The surface this binder covered was part helix and part loop, with greasy patches set among charged side chains, many of them arginines. It belonged to the putative damage-inducible protein DinB from Thermoactinomycetaceae.

The target sequence, possibly a single domain: MDANARIRQKVWREVERLSDEEINRKPSPDRWSIAQILEHLYLTELTVARRMKKAADRTDKQISGEKPIRLLLDRSLRVKVPIPDLEPSDDFKTLDSLREKLCRSHRFFAGVLRDLTPDQLRRCSMRHPLFGTMSLEQWVEFVSLHEQRHLEQIRETRERLGLHREPDGDEAGE

The starting design, a 63-residue minibinder: SSIREAVIRVLRQMLKQFSGHPEIVKRLEEQIEEVRNESDPEFLEAVREMLAIAFGDPPSDSQ

A model of the two together, with the target as the first chain:
């Protein structure tokens, strides 16, 4: 719970001073804008929360041990997304509208967690295509690491677009 | 269906990328077989949805 809130604060610190025009710039045709990354975070948090709420009605699966979820932090592992209607749109987005969406999805996710017992968190599960069957508490960890992955993507995107240059003492990094 | 074929294509791409991680390879092979055999469109949509959010990177075929 608190780890998700801390990562979300870091995401906002990276983007809060950018203009709407800046967050909609794509670093290349095949890379998301910052606005698209933020919309993807919204879609992910909402989707996981909805499915966790649904999964809480079933306790009939045995959960195997640790999963290598920390692979999400390896930015060199990239997965092509095959389904355009589940991707962030190319529409122009405002930071205020994205903030509202992310606040709503975060409240929904927190509300679902509040309604789960510790036993449900450990014993209810849903399947991940890479990591297999994961408990709901492992899915909470997944959301945190996934957002941390995208925090790094936002930082990379700012650098590619030249939005994050430090004016003092930085002569070479162009 | 075209959805089924697209999902299997992504899963096979992931097999190549994650070849150094045997637990993930085993899970991906199981998932491919489930997708191949499952007739319920709700199952296919669930797998689609989870793949879209798994690592969340731009489509490689945008040009």
């Amino acid at each position: 719970m608190d780890a998700n809130a801390r990562i979300r604060q870091k995401v906002w610190r990276e983007v809060e001073r950018l203009s709407d025009e800046e967050i909609n710039r794509k670093p290349s045709p095949d890379r998301w804008s910052i606005a698209q990354i933020l919309e993807h975070l919204y879609l992910t948090e909402l989707t996981v929360a909805r499915r966790m709420k649904k999964a809480a009605d079933r306790t009939d699966k045995q959960i195997s041990g640790e999963k290598p979820i920390r692979l999400l932090l390896d930015r060199s592992l990239r997965v092509k997304v095959p389904i355009p209607d589940l991707e962030p749109s190319d529409d122009f987005k405002t930071l205020d509208s994205l903030r509202e969406k992310l606040c709503r999805s975060h409240r929904f996710f927190a509300g679902v967690l509040r309604d789960l017992t510790p036993d449900q968190l450990r014993r209810c599960s849903m399947r991940h295509p890479l990591f297999g069957t994961m408990s709901l508490e492992q899915w909470v960890e997944f959301v945190s690491l996934h957002e941390q992955r995208h925090l790094e993507q936002i930082r990379e995107t700012r650098e590619r677009l030249g939005l994050h240059r430090e004016p003092d003492g930085d002569e070479a990094g162009e | 269906s075209s959805i089924r074929e697209a999902v299997i294509r992504v899963l096979r791409q992931m097999l190549k990328q994650f070849s150094g991680h045997p637990e993930i390879v085993k899970r991906l092979e199981e998932q491919i077989e489930e997708v191949r055999n499952e007739s319920d469109p709700e199952f296919l949509e669930a797998v689609r949805e989870m793949l879209a959010i798994a690592f969340g990177d731009p489509p490689s075929d945008s040009q």

All structures and outcomes came from computing and comparing predicted interfaces, and none was measured. Each variant was built on the best design so far, the current lead. Swaps were always in the binder, and the partners I name for them are the target's.

We began with Ser60Tyr, in the binder's tail, where serine had no steady partner. This variant matched the current lead in predicted binding. The tyrosine lay against Asp30, Arg31 and Arg78, hydrogen-bonding to the last, but these contacts apparently added little.

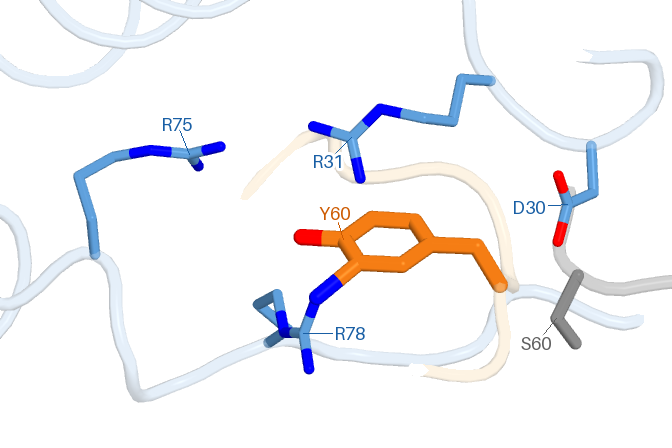
Ser60Tyr near target Asp30, Arg31 and Arg78, with the old binder overlaid on the new pose, the old side chain gray, the new orange and target residues blue. These views use one predicted model apiece and draw its polar contacts as dashes; the description keeps to bonds found in a majority of the models.

Next came Leu28Val in helix 2 and Ile53Phe just past helix 3. The leucine grazed Pro129, while the isoleucine touched Thr44 and made a backbone hydrogen bond to His146. Given these swaps, the model expected unaltered binding. Valine stayed marginal, and phenylalanine kept the bond and added Leu43 and Thr47, without evident benefit.

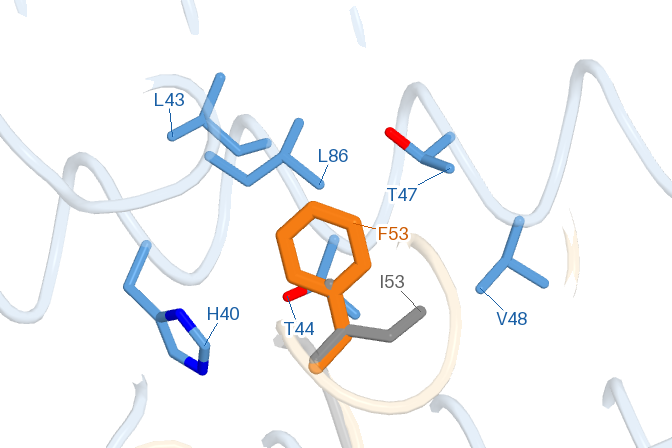
Ile53Phe near target Leu43, Thr44 and Thr47.

Leu51Tyr replaced a helix 3 residue resting on Pro129, and Asp57Lys removed the tail's salt bridges to Arg75 and Arg149. Introducing them sharply decreased predicted affinity. No reliable pose emerged. Lysine might have been repelled by the arginines, or tyrosine might have been too bulky.

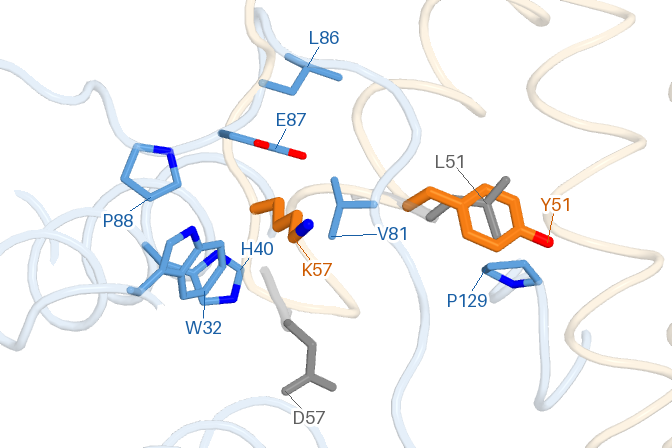
Asp57Lys and Leu51Tyr overlaid on the earlier pose, near target Trp32, Glu87 and Pro129.

Ile53Ser shrank the residue on Thr44, while Asp57Tyr gave up those same salt bridges. The verdict: likely on par with the current lead. Serine kept Thr44 and the backbone bond to His146, and tyrosine found Trp32 and Glu87. The salt bridges therefore seemed replaceable.

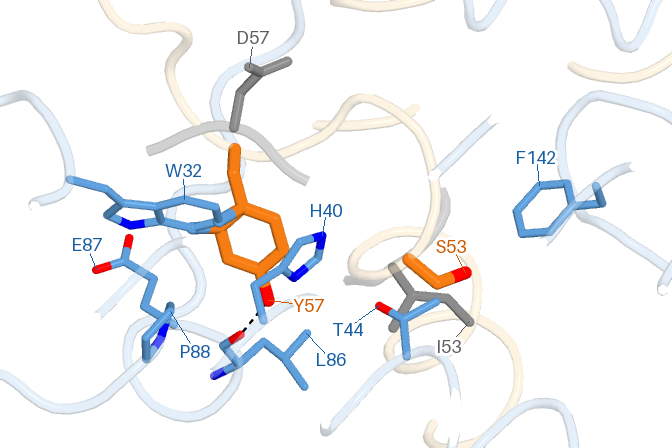
Asp57Tyr and Ile53Ser near target Trp32, Thr44 and Glu87.

Phe55Leu changed a tail residue nestled among Leu71, Leu72, Leu77, Val79, Leu130 and Arg149, and came with Asp61Lys, which had no steady partner. With both, the binder likely ranked alongside the current lead. Leucine lost Leu71 and Leu72 but held the rest, probably remaining greasy enough for the site. Lysine only brushed Asp30.

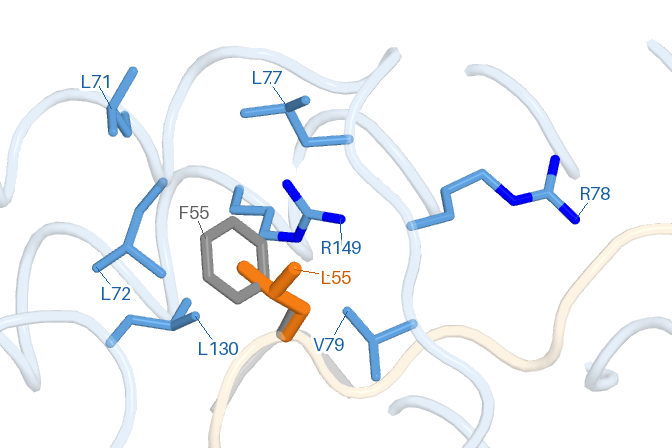
Phe55Leu near target Leu77, Val79, Leu130 and Arg149.

Phe55Pro altered that position again, together with Gln17Tyr in helix 1, where glutamine touched Leu77 and hydrogen-bonded to the Arg78 backbone. This variant underperformed the current lead in predicted binding and had no dependable pose. Proline may have underfilled the site or bent the tail, though tyrosine could share the blame.

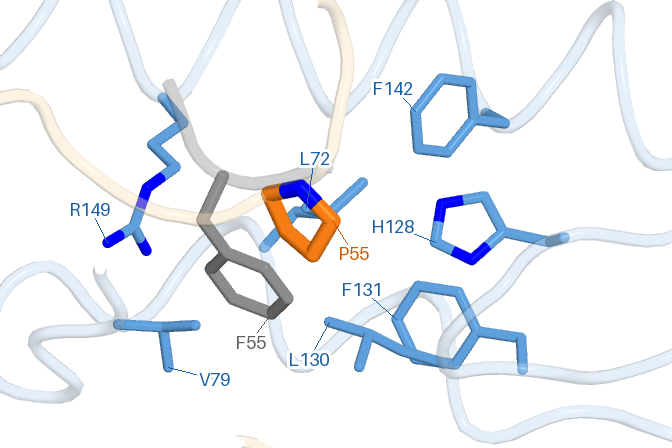
Phe55Pro near target Leu72, Val79, Leu130 and Phe131.

Gln17Leu and Phe18Leu changed two helix 1 neighbors on Leu77, with the phenylalanine also reaching Leu130. The model expected no real change in binding. Both leucines stayed on Leu77, and the second kept Leu130. Hydrophobic contact seemed to suffice without the ring or the glutamine's hydrogen bond.

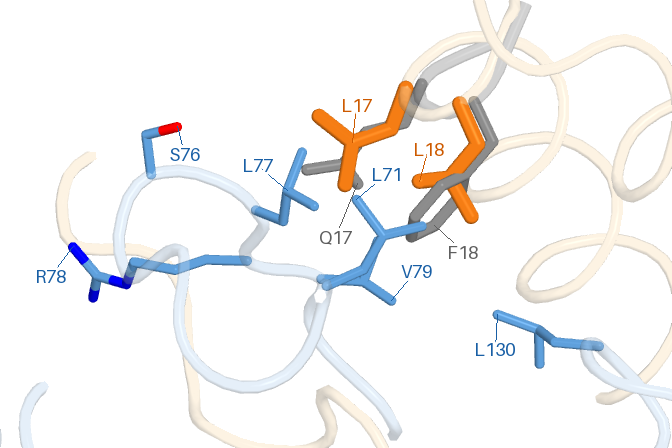
Gln17Leu and Phe18Leu near target Leu77, Arg78 and Leu130.

Leu51Val, on its own, shortened the side chain on Pro129. It left predicted affinity about the same. Valine still reached the proline, so a smaller hydrophobic residue was apparently enough.

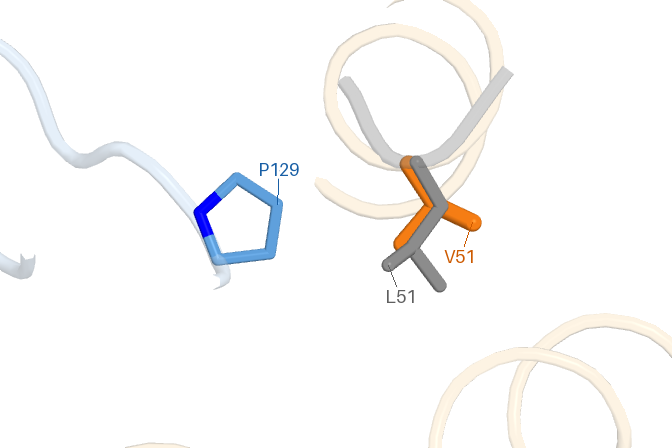
Leu51Val beside target Pro129.

Ile24Val trimmed a residue after helix 1 that touched Pro68, Leu71, Leu130 and Phe131. Pro58Asp accompanied it, replacing a tail proline lying on Asp30, Arg31 and Trp32. The result: likely a better binder, and it became the current lead. Valine kept only Leu130, while aspartate formed salt bridges with Arg31 and Arg78. Charge pairing was a plausible cause, though neither swap was tested alone.

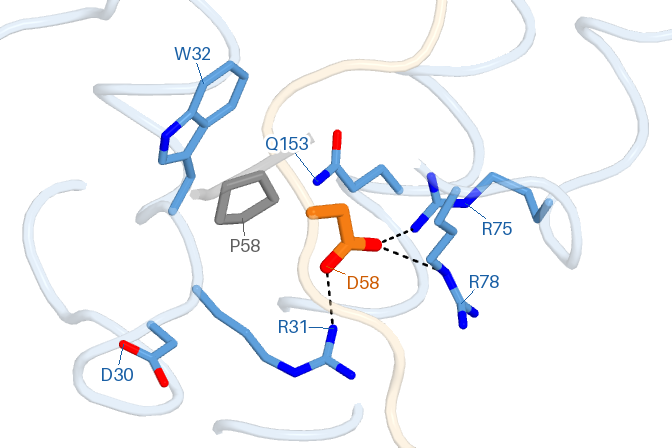
Pro58Asp near target Arg31, Trp32 and Arg78.

Glu23Ala removed a loop side chain on Pro68, and Arg48Glu reversed a helix 3 charge that paired with Asp85 beside Ile83. With these, the binder likely ranked below the current lead. Alanine had no steady contact, and glutamate kept Ile83 but lost the salt bridge. Either loss could have mattered.

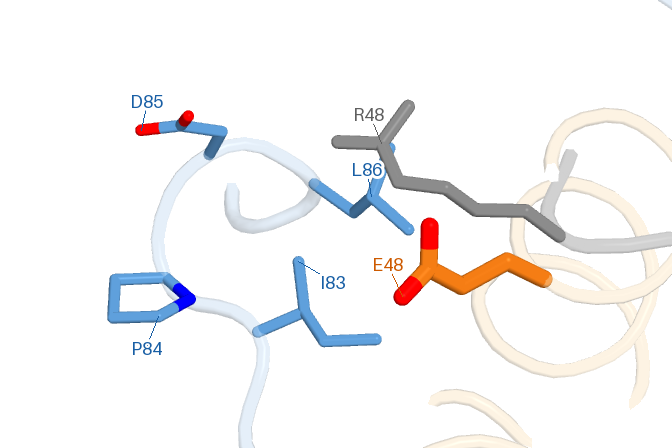
Arg48Glu near target Ile83 and Asp85.

Leu11Phe enlarged a helix 1 residue that grazed Pro129, while Leu28Asp replaced one now resting on Leu130. This variant fell short of the current lead in predicted binding. Phenylalanine settled on Pro129, but aspartate hardly reached either residue. A charge probably suited this greasy loop poorly, though the ring's effect was not isolated.

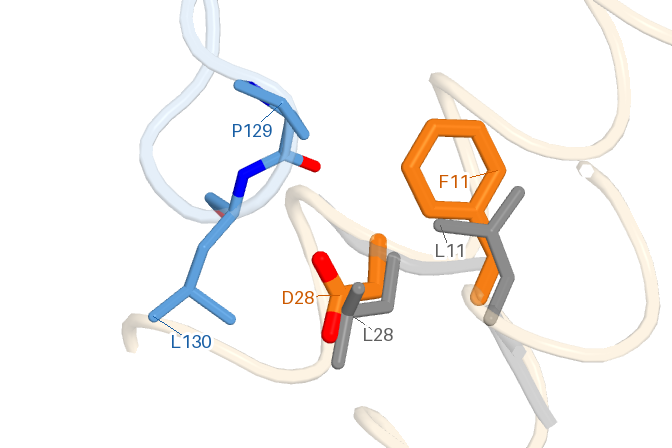
Leu28Asp and Leu11Phe near target Pro129 and Leu130.

Leu51Glu put a charge at the Pro129 contact, and Asp57Ser replaced an aspartate that now only skimmed Trp32, Val79, His150 and Gln153. The model expected greatly diminished binding and gave no trustworthy pose. Since position 57 had earlier accepted tyrosine, I suspected position 51, which had tolerated valine but featured in both severe drops.

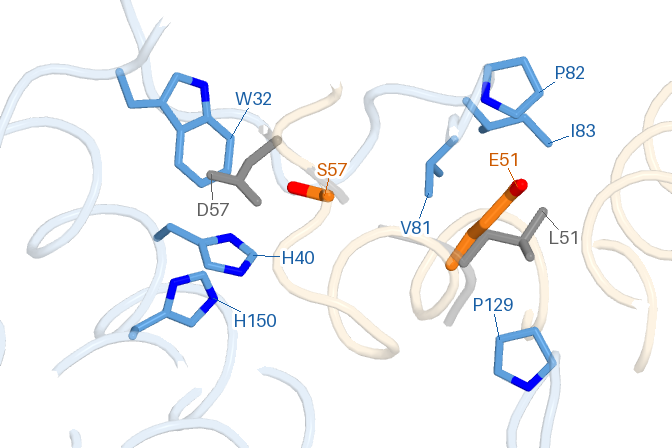
Asp57Ser and Leu51Glu near target Trp32, Pro129 and His150.

Gly56Glu and Pro59Asp added two acids to the tail. The glycine had brushed Trp32, Val79 and Val81, and the proline had lain on Asp30 and Arg31. Introducing them increased predicted affinity, and both were carried forward. Glutamate lay against Trp32, His40 and Val81 and hydrogen-bonded to the Val81 backbone, despite nearby Glu87. Aspartate paired with Arg31 and made a backbone bond to Arg78. Either set of contacts could have helped.

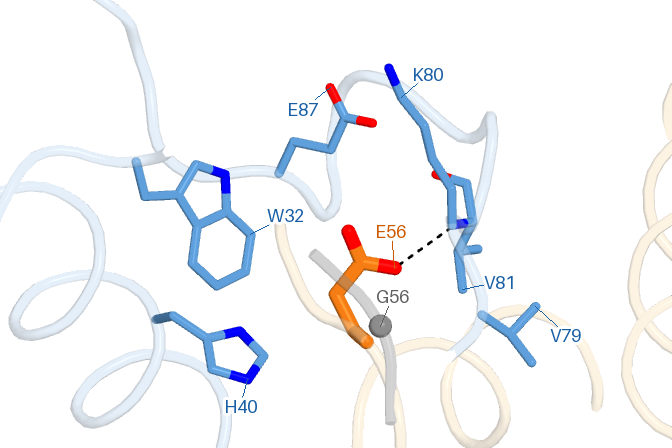
Gly56Glu near target Trp32, His40, Val81 and Glu87.

Phe55Ala removed the ring from Leu71, Leu72, Leu77, Leu130 and Phe131. Asp58Glu lengthened a residue touching Arg31 and hydrogen-bonded to Trp32 and Gln153. The verdict: likely a poorer binder than the current lead. Alanine touched only Val81, and glutamate sat by the like-charged Asp30. Both the vacated site and the repulsion may have cost something.

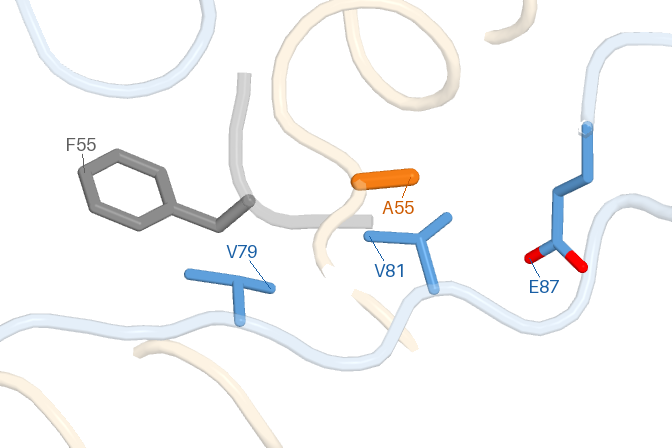
Phe55Ala near target Val79 and Val81, with the old binder overlaid on the new pose.

Ile53Phe returned by itself, with the isoleucine now touching Thr44, Thr47, Val48 and Phe142 and backbone-bonded to His146. With it, the binder likely ranked below the current lead. The ring reached Leu43 but lost Val48, Phe142 and the bond. Isoleucine had more contacts to lose than before, perhaps explaining why the earlier pairing was neutral.

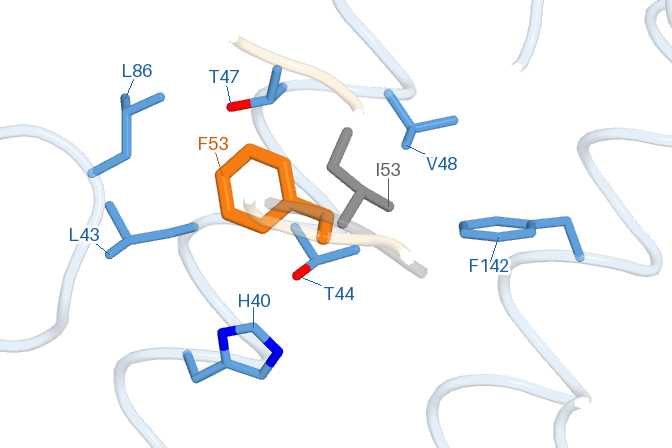
Ile53Phe near target Leu43, Thr44, Val48 and Phe142.

Gln13Tyr and Met14Trp enlarged two helix 1 residues on Val79, the methionine also touching Leu130. This variant trailed the current lead in predicted binding. Tyrosine moved to Lys80, and tryptophan added Pro129 and a hydrogen bond to the Lys80 backbone. Contacts shifted elsewhere too, but did not clearly explain the decline.

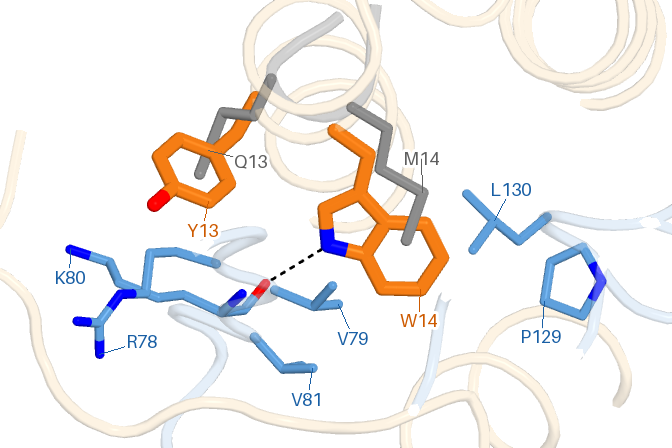
Met14Trp and Gln13Tyr near target Val79, Lys80, Pro129 and Leu130.

Ala54Gly removed a tail methyl group that touched His128 and Phe142. Given this swap, the model expected improved binding, and it joined the current lead. Glycine itself made only glancing contacts, but binder Ile53 gained Leu86 and a backbone bond to His128, and binder Phe55 gained Val79. Extra room or flexibility may have let these neighbors settle.

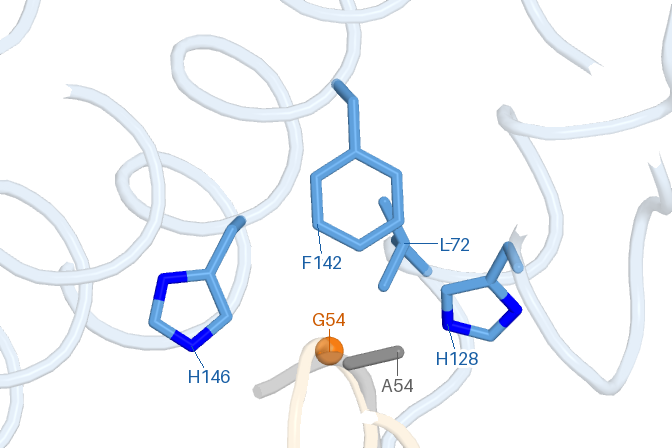
Ala54Gly near target His128, Phe142 and His146.

Ala46Val, at a helix 3 position without a steady partner, came with Ile53Phe. The isoleucine now touched Val48, Leu86, Trp139 and Phe142. Introducing the pair decreased predicted affinity. Valine merely grazed Arg51, while the ring traded those partners and the His128 bond for His40, Leu43, Thr44 and Thr47. That echoed its result alone, suggesting a poor fit.

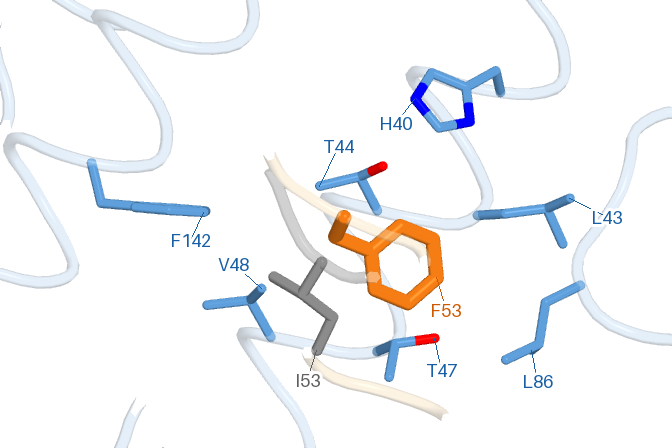
Ile53Phe near target His40, Leu43, Thr44 and Thr47.

Arg27Asn replaced a helix 2 arginine that lay on Phe131 and Gly132, close to the like-charged Arg127. Ala52Met extended a helix 3 residue touching Val81 and Leu86. The outcome: likely a better binder, and both swaps were kept. Asparagine formed hydrogen bonds with Arg127 and Leu130, while methionine spanned Leu43, Thr44, Thr47 and Leu86. Less repulsion, fuller packing or both could have been responsible.

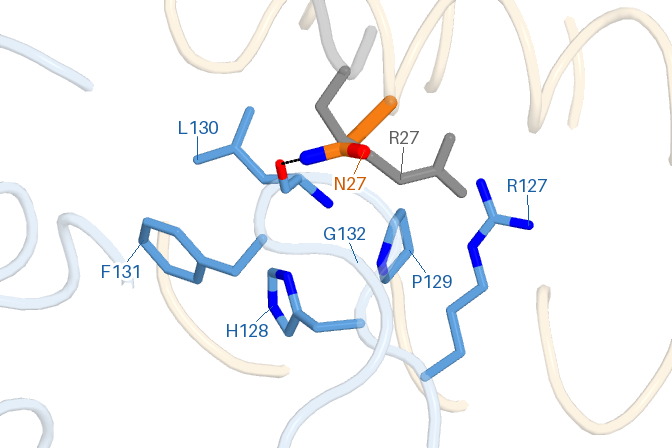
Arg27Asn near target Arg127, Leu130 and Phe131.

That variant was the best overall, with a confidently modelled interface and far better predicted binding than the start. It carried Ile24Val, Arg27Asn, Ala52Met, Ala54Gly, Gly56Glu, Pro58Asp and Pro59Asp.

The final sequence: SSIREAVIRVLRQMLKQFSGHPEVVKNLEEQIEEVRNESDPEFLEAVREMLMIGFEDDDSDSQ

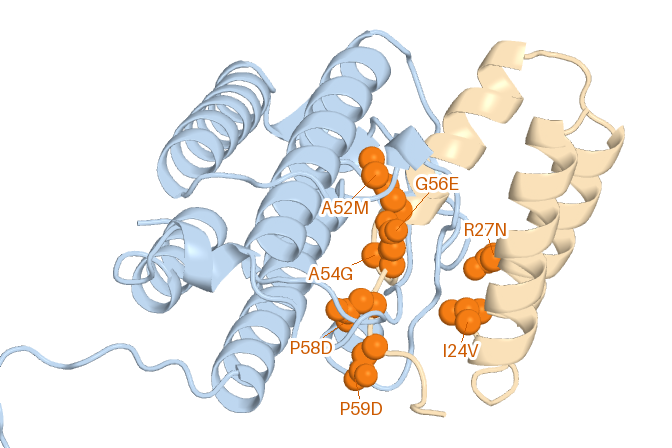
The final complex, target pale blue and binder pale orange, with side chains changed from the start as orange spheres.

So what did this target want? The predictions favored a sizeable hydrophobic residue at binder position 55, against the target's Leu77 and Leu130, supported by hydrophobic side chains at 14, 18, 28 and 51. They favored methionine at 52 and isoleucine at 53 against the helix bearing target Thr44 and Thr47, followed by glycine at 54, the only gain traced to a single swap.

Around that core, they favored acids at binder positions 56, 58 and 59, in a tail running past the target's Arg31, Trp32 and Arg78. They also favored a neutral polar residue at 27 near target Arg127, and keeping arginine at 48 opposite target Asp85.

They disfavored phenylalanine at binder position 53 once isoleucine was well seated. With less certainty, because the swaps came in pairs, they also disfavored alanine or proline at 55, tyrosine or glutamate at 51, aspartate at 28, and large rings at 13 and 14.